User: Here is the target, a bacterial universal stress protein: MLPVKRILVPTDFSEPAKAAFQTAVELARHFSSQLLLVHAVPPVPVPYEPMISPAPSFDITSYLQELINGSKQTLETYAREHVPPGVAATTSVSAGDPAFEILRLAQELEADLIVIATHGRGGWRRFLFGSVAEKVVREAECPVLVVHAPKSKGKDQAGQV
And here is the starting nanobody: QVQLVETGGGLVQTGGSLRLSCKASGRTFSIRLIGWFRQAPGKERDFVAKISWEVGVTTYADSVKGRFTISRDNASNMVYLLMNNLKPEDTAVYYCAALVRPTRRQSEPESYDYWGQGTQVTVSS

Backbone model:
């Protein structure tokens, strides 16, 4: 039976995404898998100025490139600091719709598993998943592990367990 | 509209090493993967190795795993194939190829849209 070789872990650097990352690390250590840690920079809204004149020449290409470069550095630093020794990890930042980019990268990089957070419970009781997680679960061609993060790990809420 | 040019082939003795280079030009932003393939006389093109263009994830054929290393330098639009511990059965014309469309058949030559002219590697006994 083949081991899980490649685990794709999307992140938006939120606490739920960090919980999904921690689960993915545990799986990667167990299966000796490579982590593919990915971040999608969402589409940049073009500012609409309420003034009468159109906005000055806004160089959306340069602005997006700066966002991508900054995100690359942030993601690489996060991986360096939090991926334990002995776990192979690769980072990637792309621009585009997060769900589409996750699905595209999972296929292109031949991921065997996607580990993704949901928005958790709390303020999302009417919606079990955020829009990104829902689309990934519905459309992925490989298994998807959905991780529900606790709201706060530092709180002593477990004193009532 | 991607052009690929291979260099670095030649004659080498068994156990030797070579480094092949693949220069990409044209619409390189469209490249998703670069693959190396080889064709021995009278044989079909066989998959050797591939690398994702943007991310750098690598995959190797079992016959070359541990001996060959694929790498990239996107600043110069170069992909390299370092071939160590060469054997006579590695003798072939080596091609680099670019894949620009999504597909699950990434080890199949038919999935690659652009090809270089090929470079000969000959490993003498």
């Amino acid at each position: 039976m083949l081991p899980v070789k490649r685990i794709l872990v999307p992140t938006d650097f939120s606490e739920p995404a960090k919980a999904a990352f921690q689960t993915a690390v545990e799986l990667a250590r167990h299966f000796s898998s490579q982590l593919l840690l990915v971040h999608a920079v969402p589409p940049v809204p073009v500012p609409y100025e309420p003034m009468i004149s159109p906005a000055p020449s806004f160089d959306i290409t340069s602005y997006l490139q700066e966002l991508i470069n900054g995100s690359k550095q942030t993601l690489e630093t996060y991986a360096r600091e939090h991926v334990p020794p002995g776990v192979a990890a690769t980072t990637s930042v792309s621009a585009g719709d997060p769900a589409f980019e996750i699905l595209r990268l999972a296929q292109e990089l031949e991921a065997d598993l996607i580990v993704i957070a949901t928005h958790g419970r709390g303020g999302w009781r009417r919606f079990l998943f955020g829009s990104v997680a829902e689309k990934v679960v519905r459309e992925a061609e490989c298994p998807v592990l959905v991780v529900h993060a606790p709201k706060s790990k530092g709180k002593d809420q477990a004193g009532q367990v | 509209q991607v052009q690929l040019v291979e260099t670095g082939g030649g004659l080498v003795q068994t156990g030797g090493s070579l480094r092949l280079s693949c220069k990409a030009s044209g619409r390189t932003f469209s490249i998703r993967l670069i693959g190396w393939f080889r064709q021995a006389p009278g044989k079909e093109r066989d998959f050797v190795a591939k690398i994702s263009w943007e991310v750098g994830v690598t995959t190797y054929a079992d016959s070359v795993k541990g001996r060959f290393t694929i790498s990239r330098d996107n600043a110069s639009n170069m992909v390299y194939l370092l071939m160590n511990n060469l054997k006579p059965e590695d003798t072939a014309v080596y091609y680099c190829a670019a894949l620009v469309r999504p597909t699950r058949r990434q080890s199949e030559p038919e999935s690659y849209d652009y090809w270089g002219q090929g470079t000969q590697v000959t490993v003498s006994s």
Where do they meet?

Advisor: Every structure and binding outcome here is computed, not measured. Numbering runs sequentially along each chain, without an antibody scheme. The site centres on a target helix bearing R104, Q107, E108 and L109, flanked by R6 and S92 on strands and E110 and E141 in loops. The binder's CDR1 meets E108, its CDR2 lies across L109 and the strands, and its CDR3 reaches the helix end and loops. Both chains have an R104, so I specify which.

User: Swaps are in the binder, and the best design so far is the baseline. In CDR1, L33 only grazes target E108. Could you check whether L33V gives the target a stronger partner?

Advisor: Yes, a stronger predicted partner, and it becomes the baseline. V33 has no lasting hold on the target. Binder R104 trades its salt bridge with target E141 for contact with E110 and hydrogen bonds to the A106 and A111 backbone, so the benefit may be indirect.

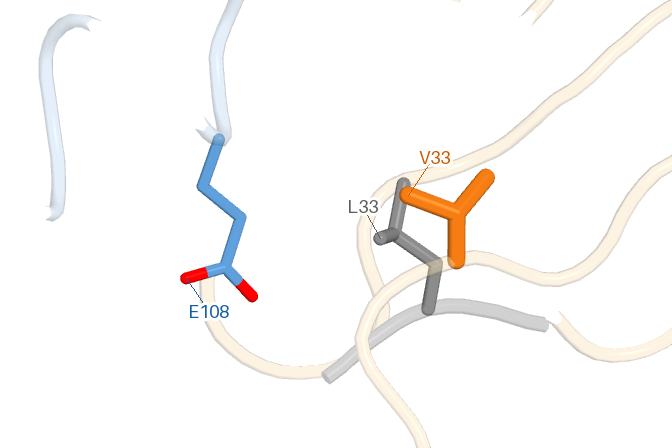
L33V beside target E108, with the old side chain gray, the new one orange and target residues blue. Only one of the repeated predictions is pictured each time, with dashes for its possible hydrogen bonds; some don't hold up in repeat predictions, and the text doesn't count them.

User: V55 in CDR2 rests against target S92 and L109. Does V55Y give better affinity than the baseline?

Advisor: No, far poorer predicted affinity. The complex cannot be modelled with confidence. Tyrosine may be too bulky for a spot that suits valine.

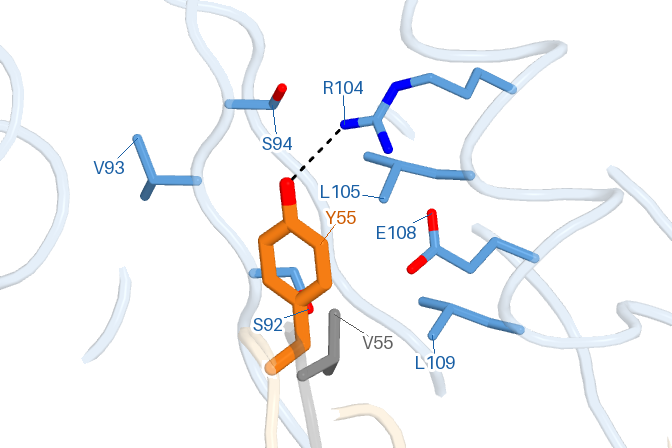
V55Y with target S92, L105 and L109.

User: T59 in CDR2 hydrogen-bonds to target R6. How's binding affected by T59W?

Advisor: It isn't, really, in the prediction, so T59 stays. W59 lies against target R6, L109 and E110 and hydrogen-bonds to E110. The broader contact may only repay the lost bond to R6.

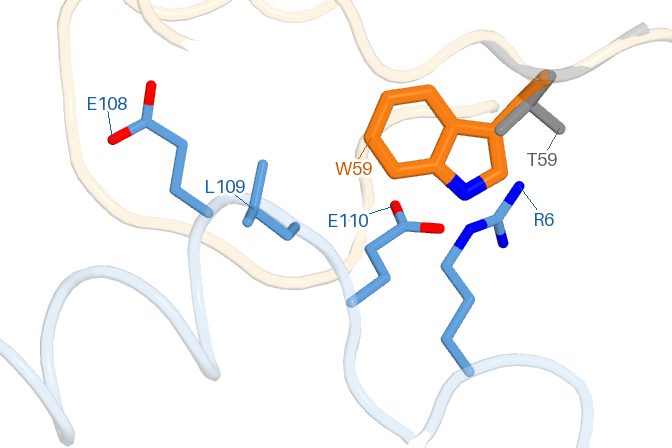
T59W with target R6, L109 and E110.

User: The backbone of T58 in CDR2 bonds to target R6, while binder R104 in CDR3 contacts target A106, E110 and A111. Does T58P+R104P make a stronger partner?

Advisor: No, a much weaker one is predicted, with no reliable placement. Proline restricts the backbone and lacks an amide hydrogen, which could disturb either loop. Neither swap can be blamed alone.

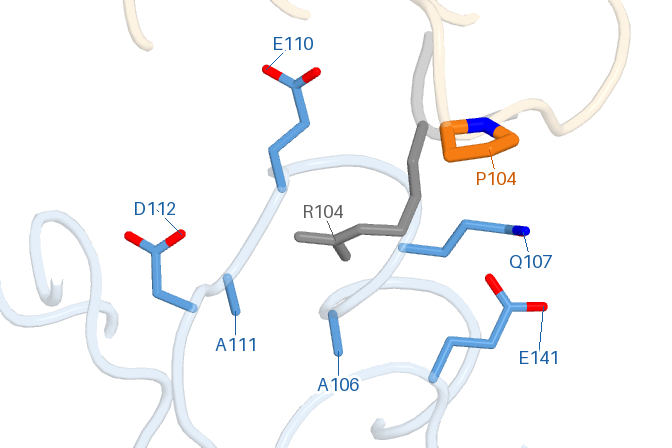
R104P overlaid on the baseline's pose, near target A106, E110 and A111.

User: In CDR2, K50 forms a salt bridge with target E110, and S52 brushes L109. Does K50E+S52Q improve affinity?

Advisor: No, predicted affinity is far poorer, and the binding geometry is uncertain. E50 would face a like charge at target E110, and Q52 could crowd the helix, but their effects are not separated.

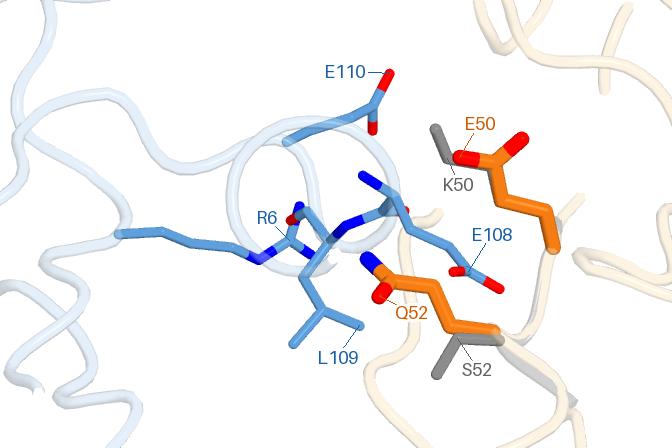
K50E+S52Q overlaid on the baseline's pose, near target E108, L109 and E110.

User: Back in CDR1, V33 makes no consistent target contact. How's binding affected by V33I?

Advisor: Positively, in the model, and I33 joins the baseline. It just reaches target E108, while binder R104 lets go of A106 and E110. These contacts hardly explain the gain. Valine and isoleucine both branch near the backbone, unlike leucine, which may help support the binding loops.

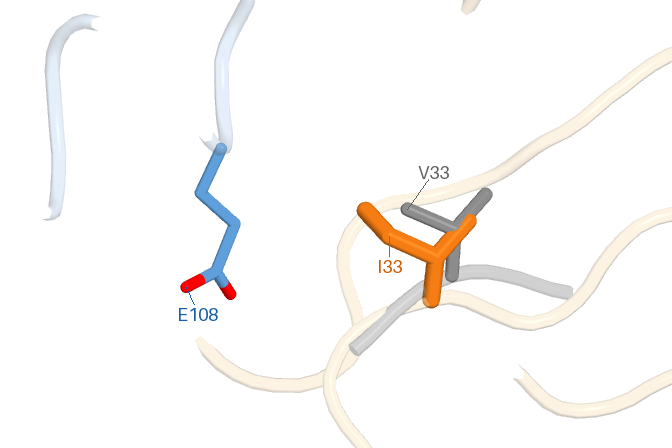
V33I beside target E108.

User: S52 now lightly touches target E108 and L109. Could you check whether S52D makes a stronger partner?

Advisor: No, a far weaker predicted partner, whose position is unresolved. Aspartate would put negative charge beside acidic E108 and hydrophobic L109. Added size could matter too, since the design containing Q52 also suffers.

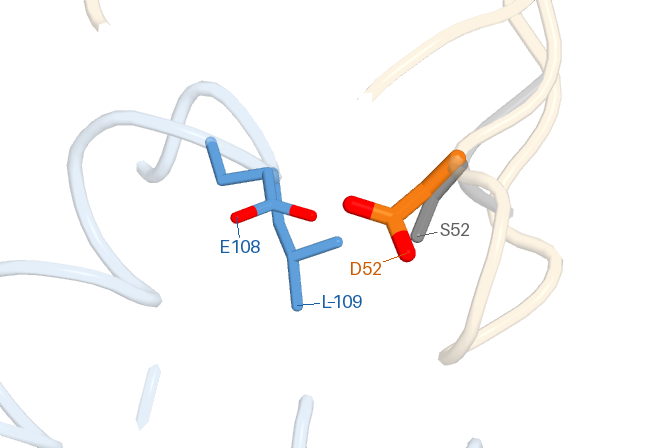
S52D overlaid on the baseline's pose, near target E108 and L109.

User: V55 still sits against target S92 and L109. With I33 present, does V55Y give better affinity?

Advisor: No, predicted affinity is again far poorer. This time Y55 can be placed, touching target S92, L105 and L109 and hydrogen-bonding to target R104, while binder V57 reaches L36. However, binder E54 loses its salt bridge to target R104. The ring probably disturbs CDR2 at a cost the new contacts cannot repay.

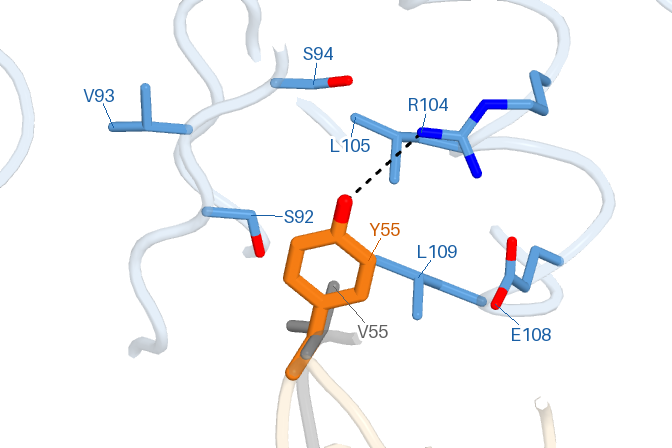
V55Y with target S92, R104, L105 and L109.

User: In the baseline, E54 in CDR2 pairs with target R104 but lies near the like-charged E108, and T59 bonds to R6. How's binding affected by E54F+T59I?

Advisor: Very negatively, by prediction, with no trustworthy arrangement of the chains. Neither hydrophobic side chain can keep its predecessor's polar interaction. That plausibly outweighs any relief of repulsion, though each swap's share is unknown.

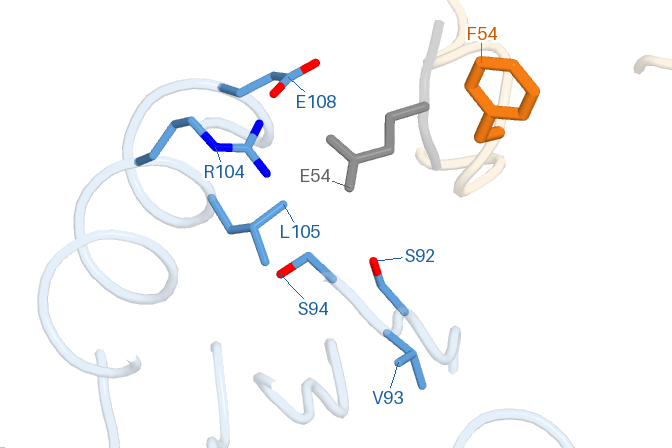
E54F with target R104, L105 and E108.

User: Q106 in CDR3 hydrogen-bonds to the backbone of target Q107 and E108 and leans on E110. Is the Q106G design a stronger partner?

Advisor: No, it is predicted to be much weaker and cannot be placed reliably. Glycine removes the amide that grips the helix end and may also loosen the loop.

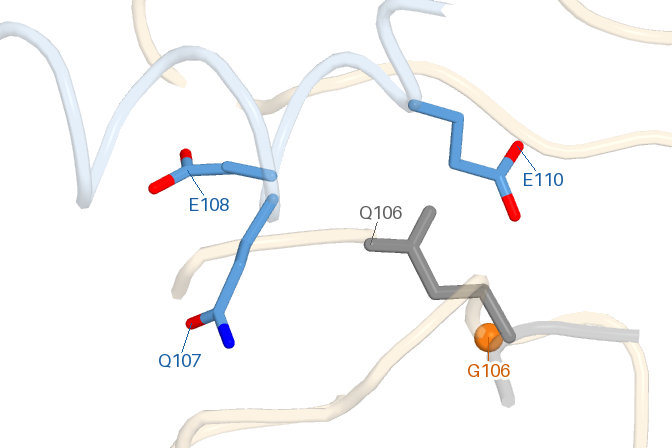
Q106G overlaid on the baseline's pose, near target Q107, E108 and E110.

User: Starting from that same glutamine and its backbone bonds, does Q106H give better affinity?

Advisor: No, far poorer computed affinity. H106 touches target Q107, E108 and E110, but the hydrogen bonds are gone. Filling the space seems insufficient without glutamine's reach and geometry.

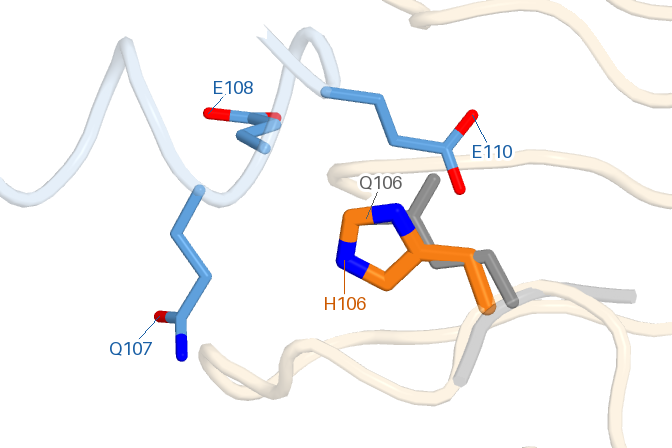
Q106H with target Q107, E108 and E110.

User: T59 still has its bond to target R6. How's binding affected by T59R?

Advisor: Negatively, in the prediction. R59 forms a salt bridge with target E110, and binder R104 regains A106 and E110. But R59 also brings positive charge close to target R6, which loses contact with binder V57 and the T58 backbone. Repulsion probably outweighs the new bridge.

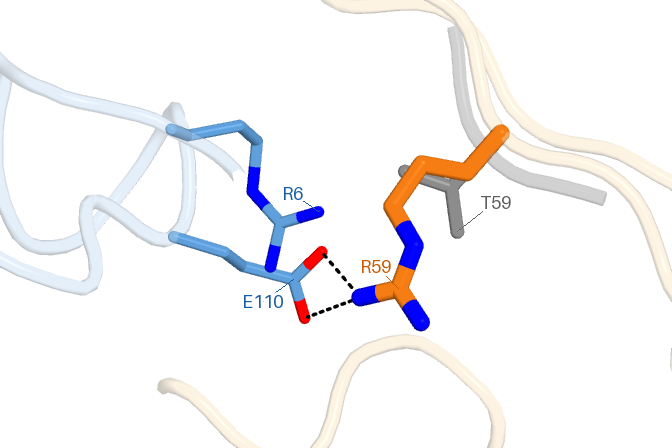
T59R with target R6 and E110.

User: In the baseline, T59 bonds to target R6, and binder R104 has no persistent contact. Could you check whether T59W+R104H makes a stronger partner?

Advisor: Yes, a stronger predicted partner, and both swaps enter the baseline. W59 again covers target R6, L109 and E110, bonding to E110. H104 hydrogen-bonds to target E141, and binder Q106 gains a bond to E110. T59W alone is neutral in the V33 design, which hints that histidine matters, but R104H is never tested alone, so credit goes to the pair.

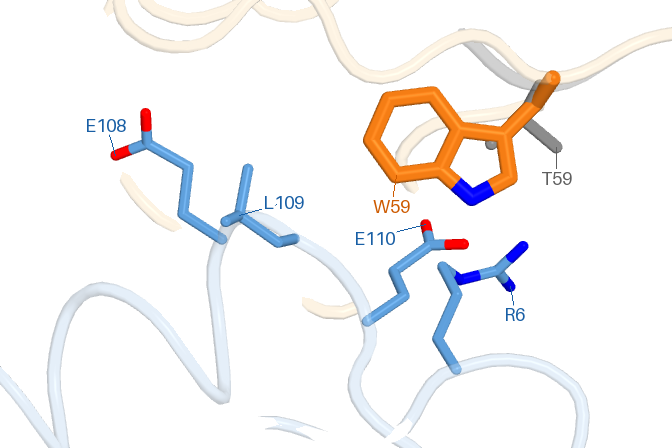
T59W with target R6, E108, L109 and E110.

User: Q106 now hydrogen-bonds to target E110 and the E108 backbone. Does Q106H improve affinity in this setting?

Advisor: No, modelled affinity is far poorer here too. H106 merely skims target E110 and makes neither bond, reinforcing the inference that this position needs glutamine's amide.

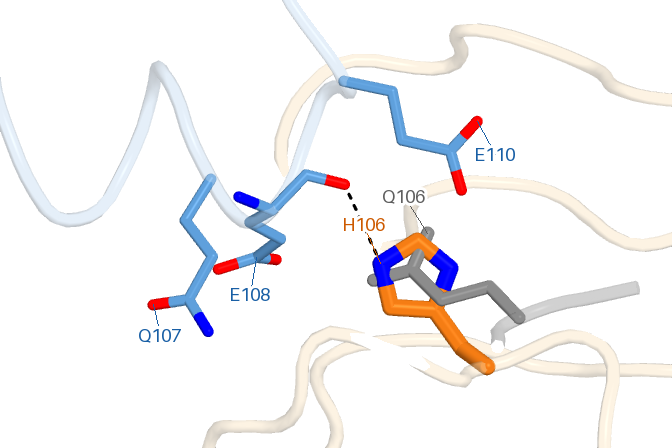
Q106H near target Q107, E108 and E110.

User: R32 in CDR1 presses against target E108 and forms a salt bridge with it. How's binding affected by R32K?

Advisor: Hardly at all, as predicted, so R32 stays. K32 still touches E108 but loses the bridge and sits near the positive target R104. Binder Q106 also loses its bond to E110. The contacts don't explain the tie, though that bridge may be dispensable when positive charge remains.

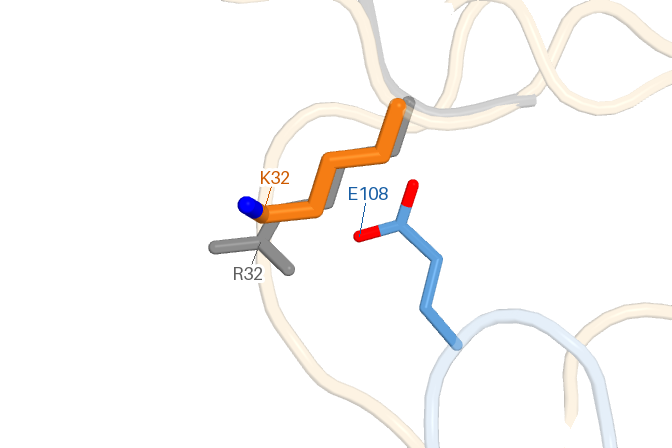
R32K beside target E108.

User: V57 in CDR2 nestles against target L109. Does V57F make a stronger partner?

Advisor: No, a far weaker one in the model. F57 keeps L109 and reaches target R6 and Q34, while binder Q106 loses its bond to E110. As at position 55, an aromatic ring may shift a closely fitted loop.

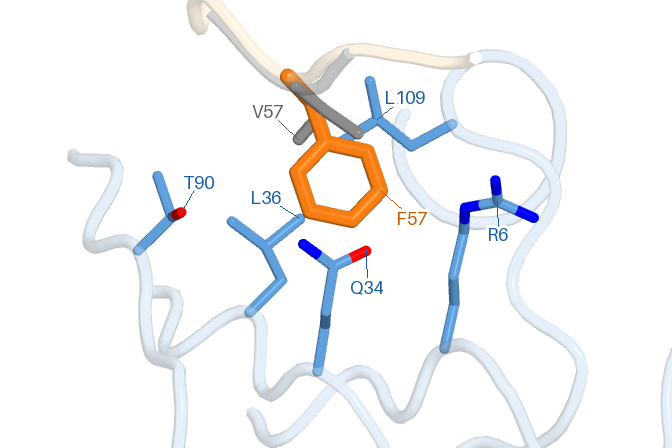
V57F with target R6, Q34 and L109.

User: S107 in CDR3 has no regular contact with the target. Does S107R give better affinity?

Advisor: No, about equal predicted affinity, so S107 stays. R107 finds no stable partner either, probably leaving its charge in solvent. The bond from binder Q106 to target E110 disappears without evident cost.

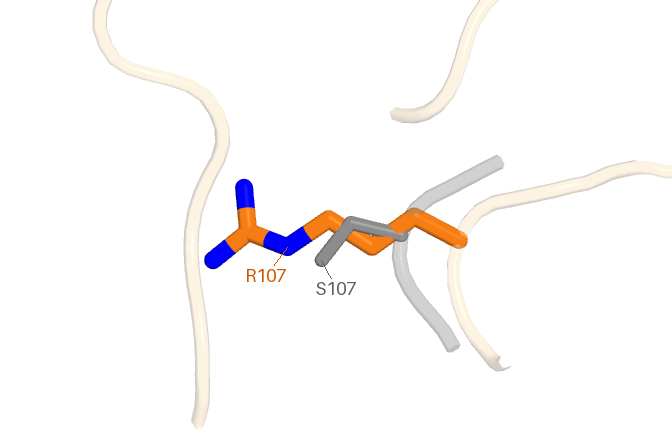
S107R, with no target residue close enough to be drawn.

User: Which design comes out best overall?

Advisor: The one carrying L33I+T59W+R104H: QVQLVETGGGLVQTGGSLRLSCKASGRTFSIRIIGWFRQAPGKERDFVAKISWEVGVTWYADSVKGRFTISRDNASNMVYLLMNNLKPEDTAVYYCAALVRPTHRQSEPESYDYWGQGTQVTVSS
It is predicted to bind far better than the starting nanobody, with moderate confidence in the modelled interface.

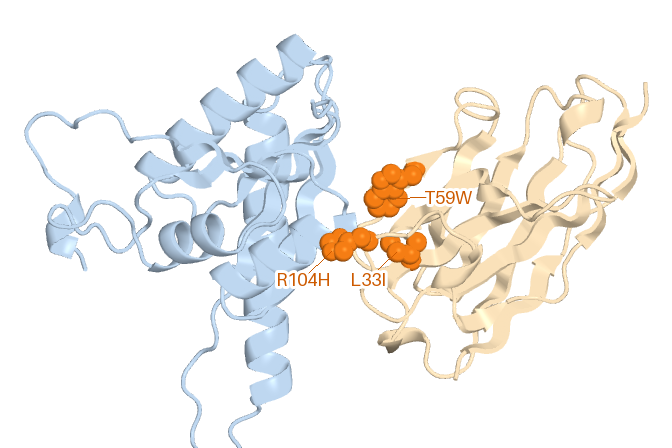
The final complex, with the target pale blue, the binder pale orange and side chains that differ from the start as orange spheres.

User: So what does this target want from a binder?

Advisor: The predictions favor compact hydrophobic side chains at binder positions 55 and 57 against target L109, and glutamine at 106 to bond with the backbone at the helix end. They favor isoleucine at 33, perhaps as loop support, and the combination of W59, spanning target R6, L109 and E110, with H104, reaching E141.

The best model also matches charges, with binder R32 at target E108, K50 at E110 and E54 at target R104. Lysine serves about as well at 32, while 50 and 54 are only changed alongside other swaps, so their individual importance is less certain. Position 52 seems best kept small and neutral, and 107 tolerates arginine without benefit.

The predictions argue against aromatic rings at 55 or 57, aspartate at 52, arginine at 59 beside target R6, glycine or histidine at 106, and paired prolines at 58 and 104. Extra contacts alone do not ensure better predicted binding, especially when they displace existing ones.